# Fitting an antibody to the Pcc1-like subunit of KEOPS

An acidic, largely polar surface is awkward to bind, because water already satisfies it and a binder must replace the hydrogen bonds it buries. This site on the Pcc1-like subunit of the KEOPS complex, from Methanobacteriaceae, posed that problem across a helix, neighboring strands and their loops. The binder was an antibody Fv.

Target: MGIIEGVETELEMKFETQQDAEIVLRSVEPEIRTAPSERTSVNIDLSGNVLKIKIDAEDTTSLRASLNSYLRWVKLSYEVLELKKFVNRPSKN

Starting Fv: VH: QVQLVQSGAEVKKPGASVKVSCRASGYTVSTHATSWVRQAPGQGLEWMGWIFALQGRTDYSQKLQGRVTMTTDTSTNTVYMELRTLQSDDTAVYYCARATPWYNPKGLILLIDVWGQGTTVTVSS VL: DVVMTQSPLSLPVTLGQPASISCRSSQSLSDLLRRIGLNWFQQGPGQSPRRLIYKISRRASGVPDRFSGSGSGTDFTLKISRVEAEDVGVYYCMQSFQSPHTFGGGTKVEIK

Predicted structure:
């Protein structure tokens, strides 16, 4: 049985538009810079309308904690995006 | 998909400036850092600096501080590197390279993943 | 400045034989973030560099499995299990965990 030297994961989110993905990127990126643990490191990457968050961690506990934090921030950012779409709906006249 | 295409070769005299362009395709240039690396004839690779427009940050090699400026133009998805007060030992191939940011509380690490084709700059009297 | 010292500077190799390139950092890569910043590039004759290995041991996409990276602390190694003709060129290690980012001096691999 080998010793786990580290763990990694990747979240991939596909948005309707590149603009939507950029909005979420700008919202989440500052939170990623203040990541809660020196035992993890994070990359966030945007390619077209696909946003990827990659997490490297020294152990599964750190990975789980970081993943939970980033998913919460993504969920909040998505909710803000949905609110902006509602407010910006053109009025029917 | 991801590609960096640089401007063509230049010949300059000592004291002049050169501005090399690096046009990105397959990604938005402001969402990644762009590093600049040069290679004098028959020599190894020398880091010049990077620009990361999303964060409004640049970092220049202390050796070149005061002579180098890096900028982005998001409308053309292009990064520029300008080197001023050229001397003969600035003769080199100049590369732009996309760099992917990694973060934790200790800071930021940039990983170069895609290189441009290089731009030859020759400085001769 | 972090100094990256490569050896050998020149490495003539017989086709099909293994090759090993050493890279030593003047500072230890003791934490996760610093280890991410240790990378290897390959530069074929007349070509721009390309990423070969990142994070000490991860092969970049499209890099054959005959290439491997390893190491810890201050000592890192790039291995080619069986050298092929297309492997000729100069190999560079690089650290990007501290400004200025620095490269090793390069190792020229050639077929003898």
């Amino acid at each position: 049985m080998g010793i786990i030297e580290g763990v990694e994961t990747e979240l991939e989110m596909k948005f309707e538009t590149q603009q939507d993905a950029e909005i979420v990127l700008r919202s989440v990126e500052p939170e990623i810079r203040t990541a809660p643990s020196e035992r993890t490191s994070v990359n966030i990457d945007l390619s077209g309308n696909v946003l990827k968050i990659k997490i490297d961690a020294e152990d599964t506990t750190s990975l789980r904690a970081s993943l939970n934090s980033y998913l919460r921030w993504v969920k909040l950012s998505y909710e803000v995006l949905e609110l902006k779409k509602f407010v910006n709906r053109p009025s029917k006249n | 998909q991801v590609q960096l295409v640089q401007s063509g070769a230049e010949v300059k005299k000592p004291g002049a400036s050169v501005k090399v362009s690096c046009r990105a395709s397959g990604y938005t240039v402001s969402t990644h850092a762009t590093s600049w690396v040069r290679q004098a004839p028959g020599q190894g690779l020398e880091w010049m600096g990077w620009i990361f427009a999303l964060q409004g940050r640049t970092d220049y090699s202390q050796k070149l501080q005061g002579r180098v400026t890096m900028t982005t133009d998001t409308s053309t998805n292009t990064v520029y590197m300008e080197l001023r007060t050229l001397q003969s030992d600035d003769t080199a191939v100049y590369y732009c390279a996309r760099a992917t940011p990694w973060y934790n509380p200790k800071g930021l690490i940039l990983l170069i993943d895609v290189w441009g084709q290089g731009t030859t700059v020759t400085v001769s009297s | 400045d972090v100094v990256m010292t490569q050896s050998p500077l020149s490495l003539p190799v017989t086709l099909g034989q293994p090759a090993s390139i050493s890279c030593r950092s003047s500072q230890s890569l003791s934490d996760l973030l610093r280890r991410i910043g240790l990378n290897w590039f390959q530069q074929g004759p007349g070509q721009s560099p390309r990423r070969l290995i990142y994070k000490i041991s991860r092969r970049a996409s499209g890099v054959p499995d005959r290439f491997s990276g390893s190491g810890s602390g201050t000592d890192f190694t790039l291995k080619i299990s069986r050298v092929e003709a297309e492997d000729v060129g100069v190999y560079y290690c690089m650290q990007s965990f501290q400004s200025p980012h620095t490269f090793g001096g390069g190792t020229k691999v050639e077929i003898k």

Nothing here was made or tested in a lab, so all structures and binding effects are predictions.

Numbering runs sequentially along each chain. Antibody residues carry VH or VL, and unprefixed residues belong to the target. Each mutant was compared with the incumbent, the best design up to that point.

## VH Y103L

VH Y103L, in CDR-H3, was predicted to impair binding. The tyrosine had hydrogen-bonded to E29 and rested against I32 and R33, while its backbone paired with V42. The mutant could not be placed reliably on the target. Leucine's shorter reach and lack of a polar tip may have been responsible.

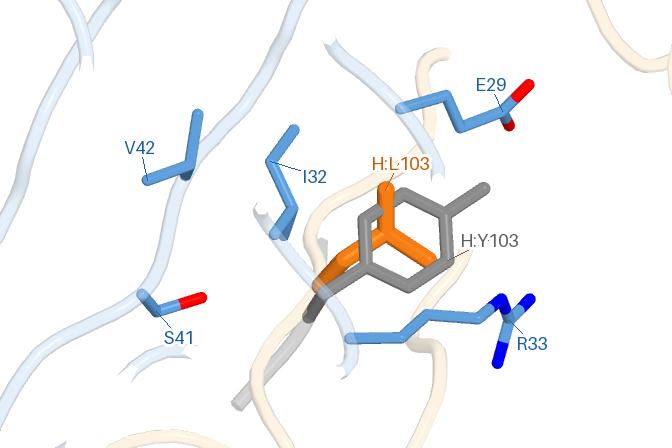
VH Y103L near E29, I32, R33, S41 and V42, with the old side chain gray, the new one orange and target residues blue. Throughout, dashed lines are the polar contacts of just the one model drawn; some don't hold up in repeat predictions, and the text doesn't count them.

## VH T28V and P101I

Together, VH T28V and P101I left predicted affinity about level. In CDR-H1, valine gave up threonine's hydrogen bond to Q18 and only grazed Q18 and E22. In CDR-H3, isoleucine kept proline's backbone hydrogen bond to N43, a contact that needs no particular side chain.

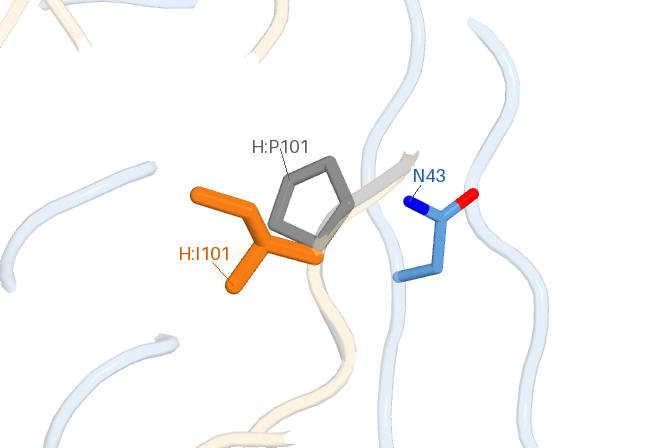
VH P101I beside target N43.

## VL L32D and I36F

The swaps VL L32D and I36F made little difference to predicted binding. Leucine in CDR-L1 had lain against T40, D56, A57 and E58, whereas aspartate brought a negative charge close to E58. Phenylalanine turned a faint touch on S41 and D56 into real packing. Repulsion and added packing may have cancelled, though neither swap was tried alone.

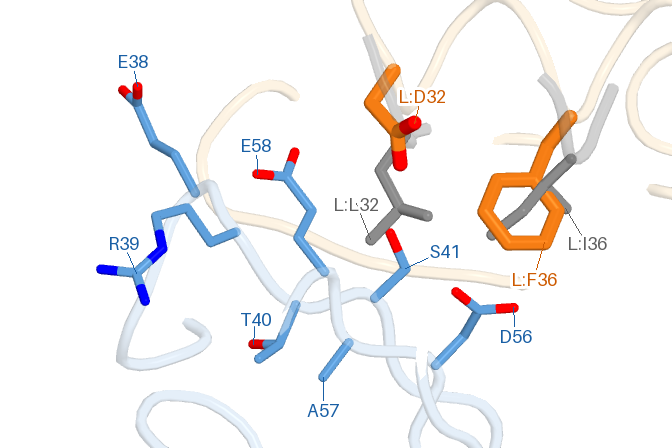
VL L32D and I36F, with the target's E38 to S41 and D56 to E58.

## VH Y103Q

Predicted affinity held roughly steady with VH Y103Q. The hydrogen bond to E29 disappeared, but glutamine still met I32 and R33, kept the backbone pairing with V42 and added a backbone hydrogen bond to S41. A long, polar side chain could apparently stand in for the ring. The starting design remained the incumbent.

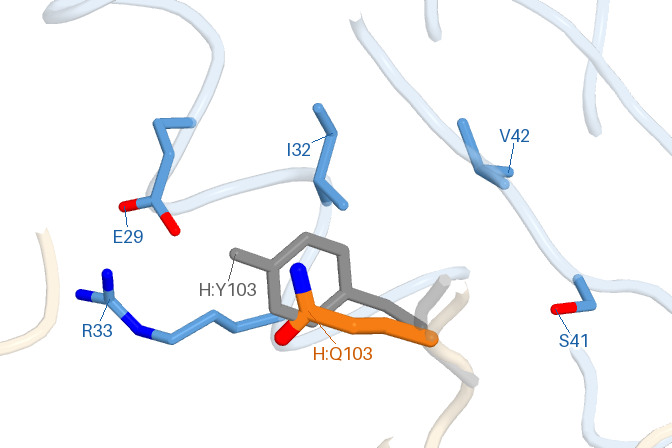
VH Y103Q among target E29, I32, R33, S41 and V42.

## VH T31I and P101A

VH T31I with P101A increased predicted affinity, and this mutant became the incumbent. Threonine in CDR-H1 had contacted L25, and the larger, greasier isoleucine covered E22 as well, plausibly a better match for that stretch of helix. Alanine preserved the backbone bond to N43. Elsewhere, VH S30 gained a hydrogen bond to R26, while VH N104 lost its bonds to the E38 and T40 backbone. Neither swap could be credited separately.

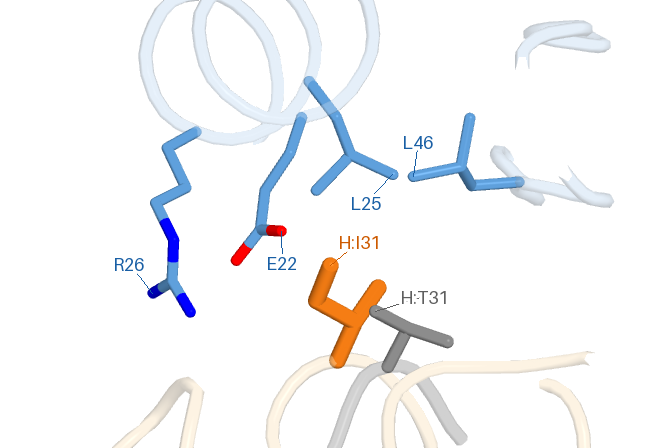
VH T31I facing target E22, L25, R26 and L46.

## VH N104K

With VH N104K, predicted affinity decreased. The CDR-H3 asparagine had been hydrogen-bonded to S41, but lysine merely brushed P36 and T40. VL L32 also lost its packing against T40 and S41. Even on an acidic target, a positive charge seemed a poor trade for a short, well-placed amide.

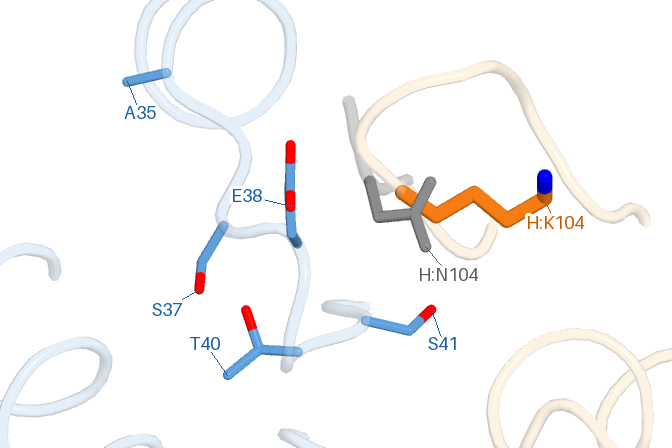
VH N104K with target A35, S37, E38, T40 and S41.

## VL D31P

VL D31P was essentially neutral for predicted binding. This CDR-L1 aspartate had no lasting contact with the target, and proline only skimmed E58. VH N104 exchanged its bond to S41 for one to the E38 backbone. The swap was not kept.

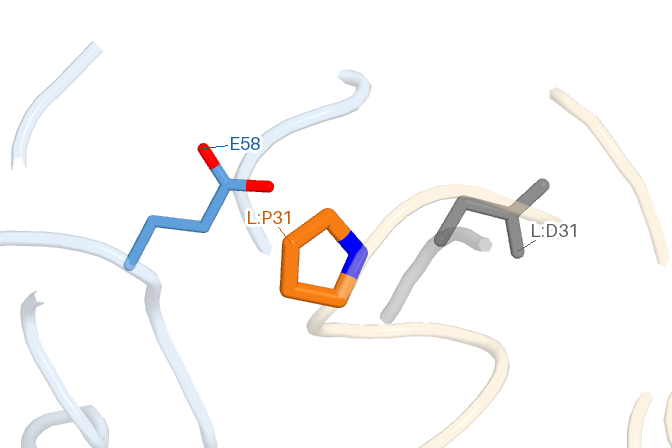
VL D31P near target E58.

## VH T100F

No clear change in predicted affinity followed VH T100F. Threonine in CDR-H3 had sat at the fringe of N43 and D45. Phenylalanine leaned on D45, but VH I31 lost contact with E22. An aromatic ring probably had little to gain against a carboxylate.

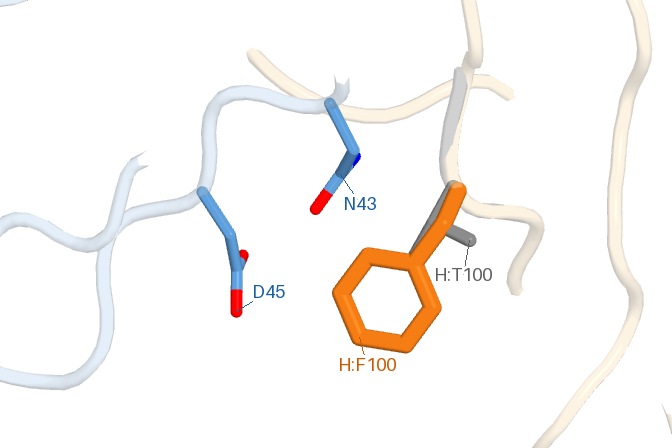
VH T100F beside target N43 and D45.

## VH R98H

VH R98H was predicted to improve binding and joined the incumbent. Arginine, at the base of CDR-H3, had only grazed D45, and histidine made no persistent target contact, so direct contacts did not explain the gain. The effect may have been indirect. VH H32 acquired a hydrogen bond to the L46 backbone and VL L32 regained E58, although VH S30 lost its bond to R26.

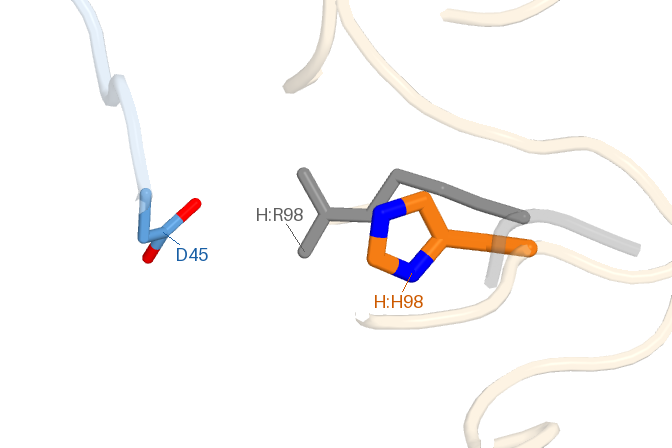
VH R98H and target D45.

## VH A101G

Trimming the loop with VH A101G lowered predicted affinity. The backbone bond to N43 survived, so the contacts offered no explanation. Glycine may have left CDR-H3 more flexible than proline, isoleucine or alanine did, making it costlier to hold in place.

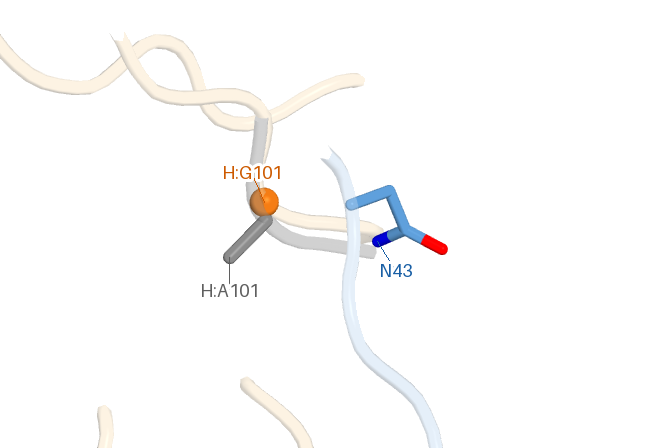
VH A101G next to target N43.

## VH S30H

The VH S30H mutant was predicted to bind about as well as the incumbent. Serine in CDR-H1 had been only loosely near R26, while histidine hydrogen-bonded to E22. A bond at the edge of a site may do little more than replace one to water.

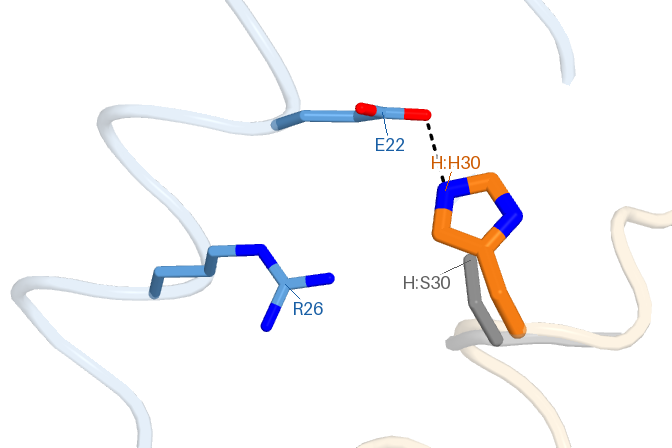
VH S30H with target E22 and R26.

## VH W102N

Predicted affinity fell steeply with VH W102N. The CDR-H3 tryptophan had spread across S41, V42, N43, K54 and D56. Asparagine kept only a faint touch on S41 to N43 and no longer reached K54 or D56. Polar as these strands were, they appeared to need a broad, flat ring to cover them.

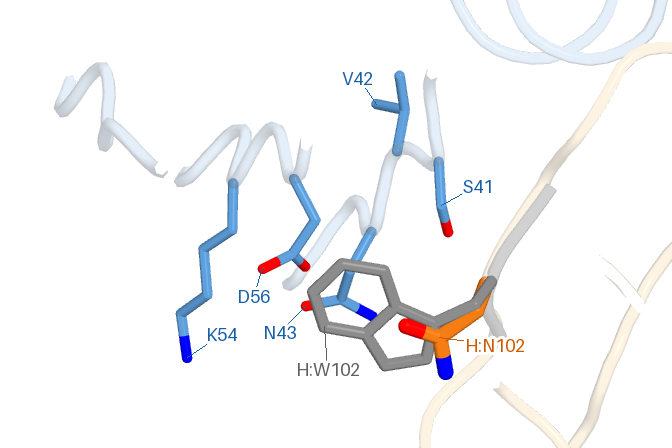
VH W102N over target S41, V42, N43, K54 and D56.

## VH T100F and P105E with VL D31V

Combining VH T100F, VH P105E and VL D31V was predicted to impair binding severely. No dependable bound arrangement emerged. The CDR-H3 proline had nestled against A35, S37 and E38, so a glutamate there might have been repelled by E38. VH T100F had been neutral on an earlier incumbent and VL D31 had no lasting target contact, which made VH P105E a suspect, though an unproven one.

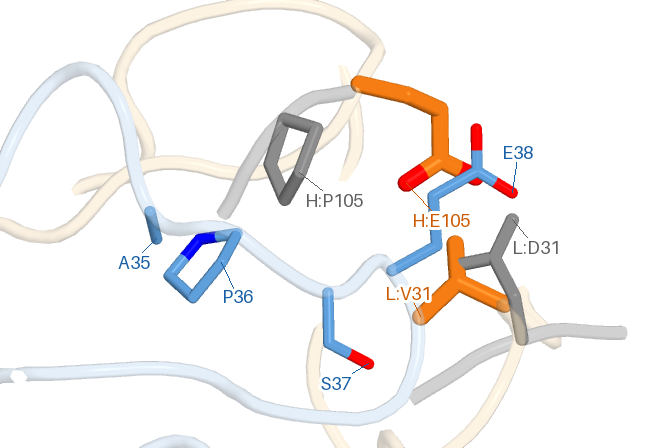
VH P105E and VL D31V laid onto the earlier design's pose, with target A35, P36, S37 and E38.

## VH I31M and Y103F

The pair VH I31M and Y103F decreased predicted affinity. Methionine kept L25 but traded E22 for R26 and L46. Phenylalanine retained I32, R33 and the V42 backbone pairing, but had no hydroxyl to offer E29. Glutamine had lost that bond without a penalty, so its absence alone was an unconvincing explanation. A wholly nonpolar side chain there, the methionine, or both could have been responsible.

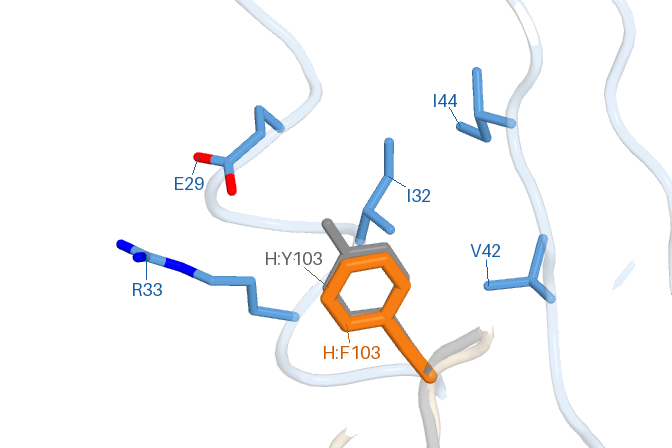
VH Y103F among target E29, I32, R33, V42 and I44.

## VH T100S and P105A with VL L32S

Predicted affinity rose with VH T100S, VH P105A and VL L32S, and all three were carried forward. VH S100, like the threonine, hardly reached N43. VH A105 lost proline's contact with A35 but kept E38 and formed a backbone-to-backbone hydrogen bond with S37. Unlike proline, alanine has a backbone NH to donate. VL S32 gave up leucine's contact with T40 and hydrogen-bonded to E58. Both new bonds were plausible contributors, but the swaps were not separated.

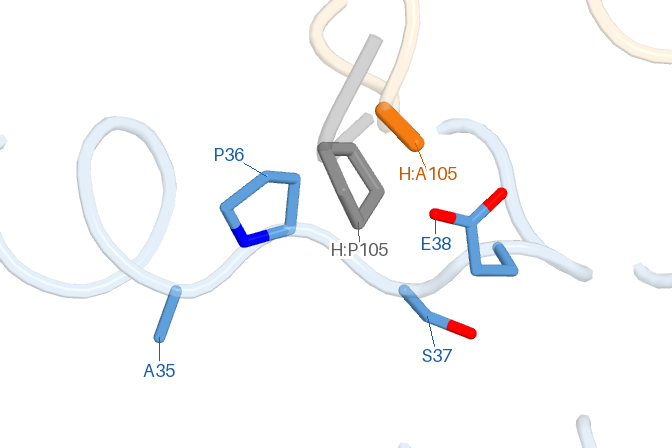
VH P105A alongside target A35, P36, S37 and E38.

## VH W102L, Y103W and N104D

VH W102L, Y103W and N104D together brought a large decrease in predicted affinity. The original residues had covered the strands, reached E29 on the helix and hydrogen-bonded to S41, respectively. The mutant had no trustworthy placement on the target. Shrinking VH W102 echoed the earlier asparagine result, but added bulk at VH 103 or an acid at VH 104 could also have hurt.

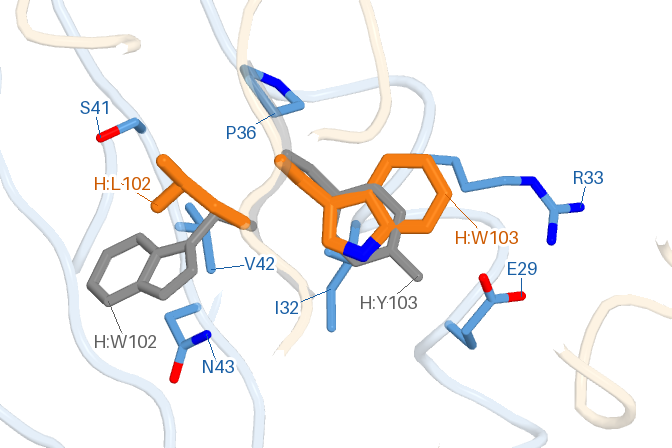
VH Y103W and W102L, with target E29, I32, R33, P36, S41, V42 and N43.

## The resulting Fv

The best design carried VH T31I, R98H, T100S, P101A and P105A, plus VL L32S. It was predicted to bind far better than the start, with moderate confidence in the modelled interface.

Final Fv: VH: QVQLVQSGAEVKKPGASVKVSCRASGYTVSIHATSWVRQAPGQGLEWMGWIFALQGRTDYSQKLQGRVTMTTDTSTNTVYMELRTLQSDDTAVYYCAHASAWYNAKGLILLIDVWGQGTTVTVSS VL: DVVMTQSPLSLPVTLGQPASISCRSSQSLSDSLRRIGLNWFQQGPGQSPRRLIYKISRRASGVPDRFSGSGSGTDFTLKISRVEAEDVGVYYCMQSFQSPHTFGGGTKVEIK

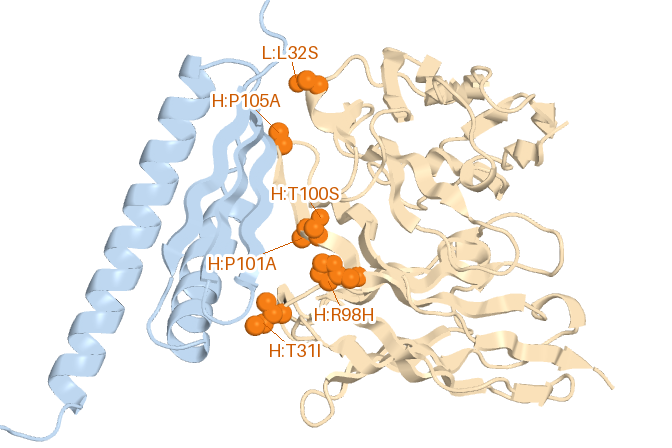
The whole final complex, with the target pale blue, the binder pale orange and side chains that differ from the start as orange spheres.

## What this target wants

The predictions favored an interface built around CDR-H3. VH 102 called for a broad aromatic across S41 to N43, K54 and D56. VH 103 suited a long side chain with a polar end, tyrosine or glutamine, lying against I32 and R33 while its backbone paired with V42. VH 104 did better with asparagine beside S41 than with lysine.

Around that core, the favored design had alanines at VH 101 and 105 making backbone bonds to N43 and S37, isoleucine at VH 31 against E22 and L25, and serine at VL 32 bonding to E58. These arrived in groups, so their individual worth remained uncertain. Histidine at VH 98 helped on its own, apparently indirectly. VH H32, L54 and Q55 supplied further contacts, and VL K55 and R58 formed salt bridges to D56 and E8, but none of these was varied.

The predictions argued against shrinking VH W102, leucine at VH 103, glycine at VH 101 and lysine at VH 104, and more tentatively against an acid facing E38. Extra contacts from VH S30H or T100F brought no predicted gain.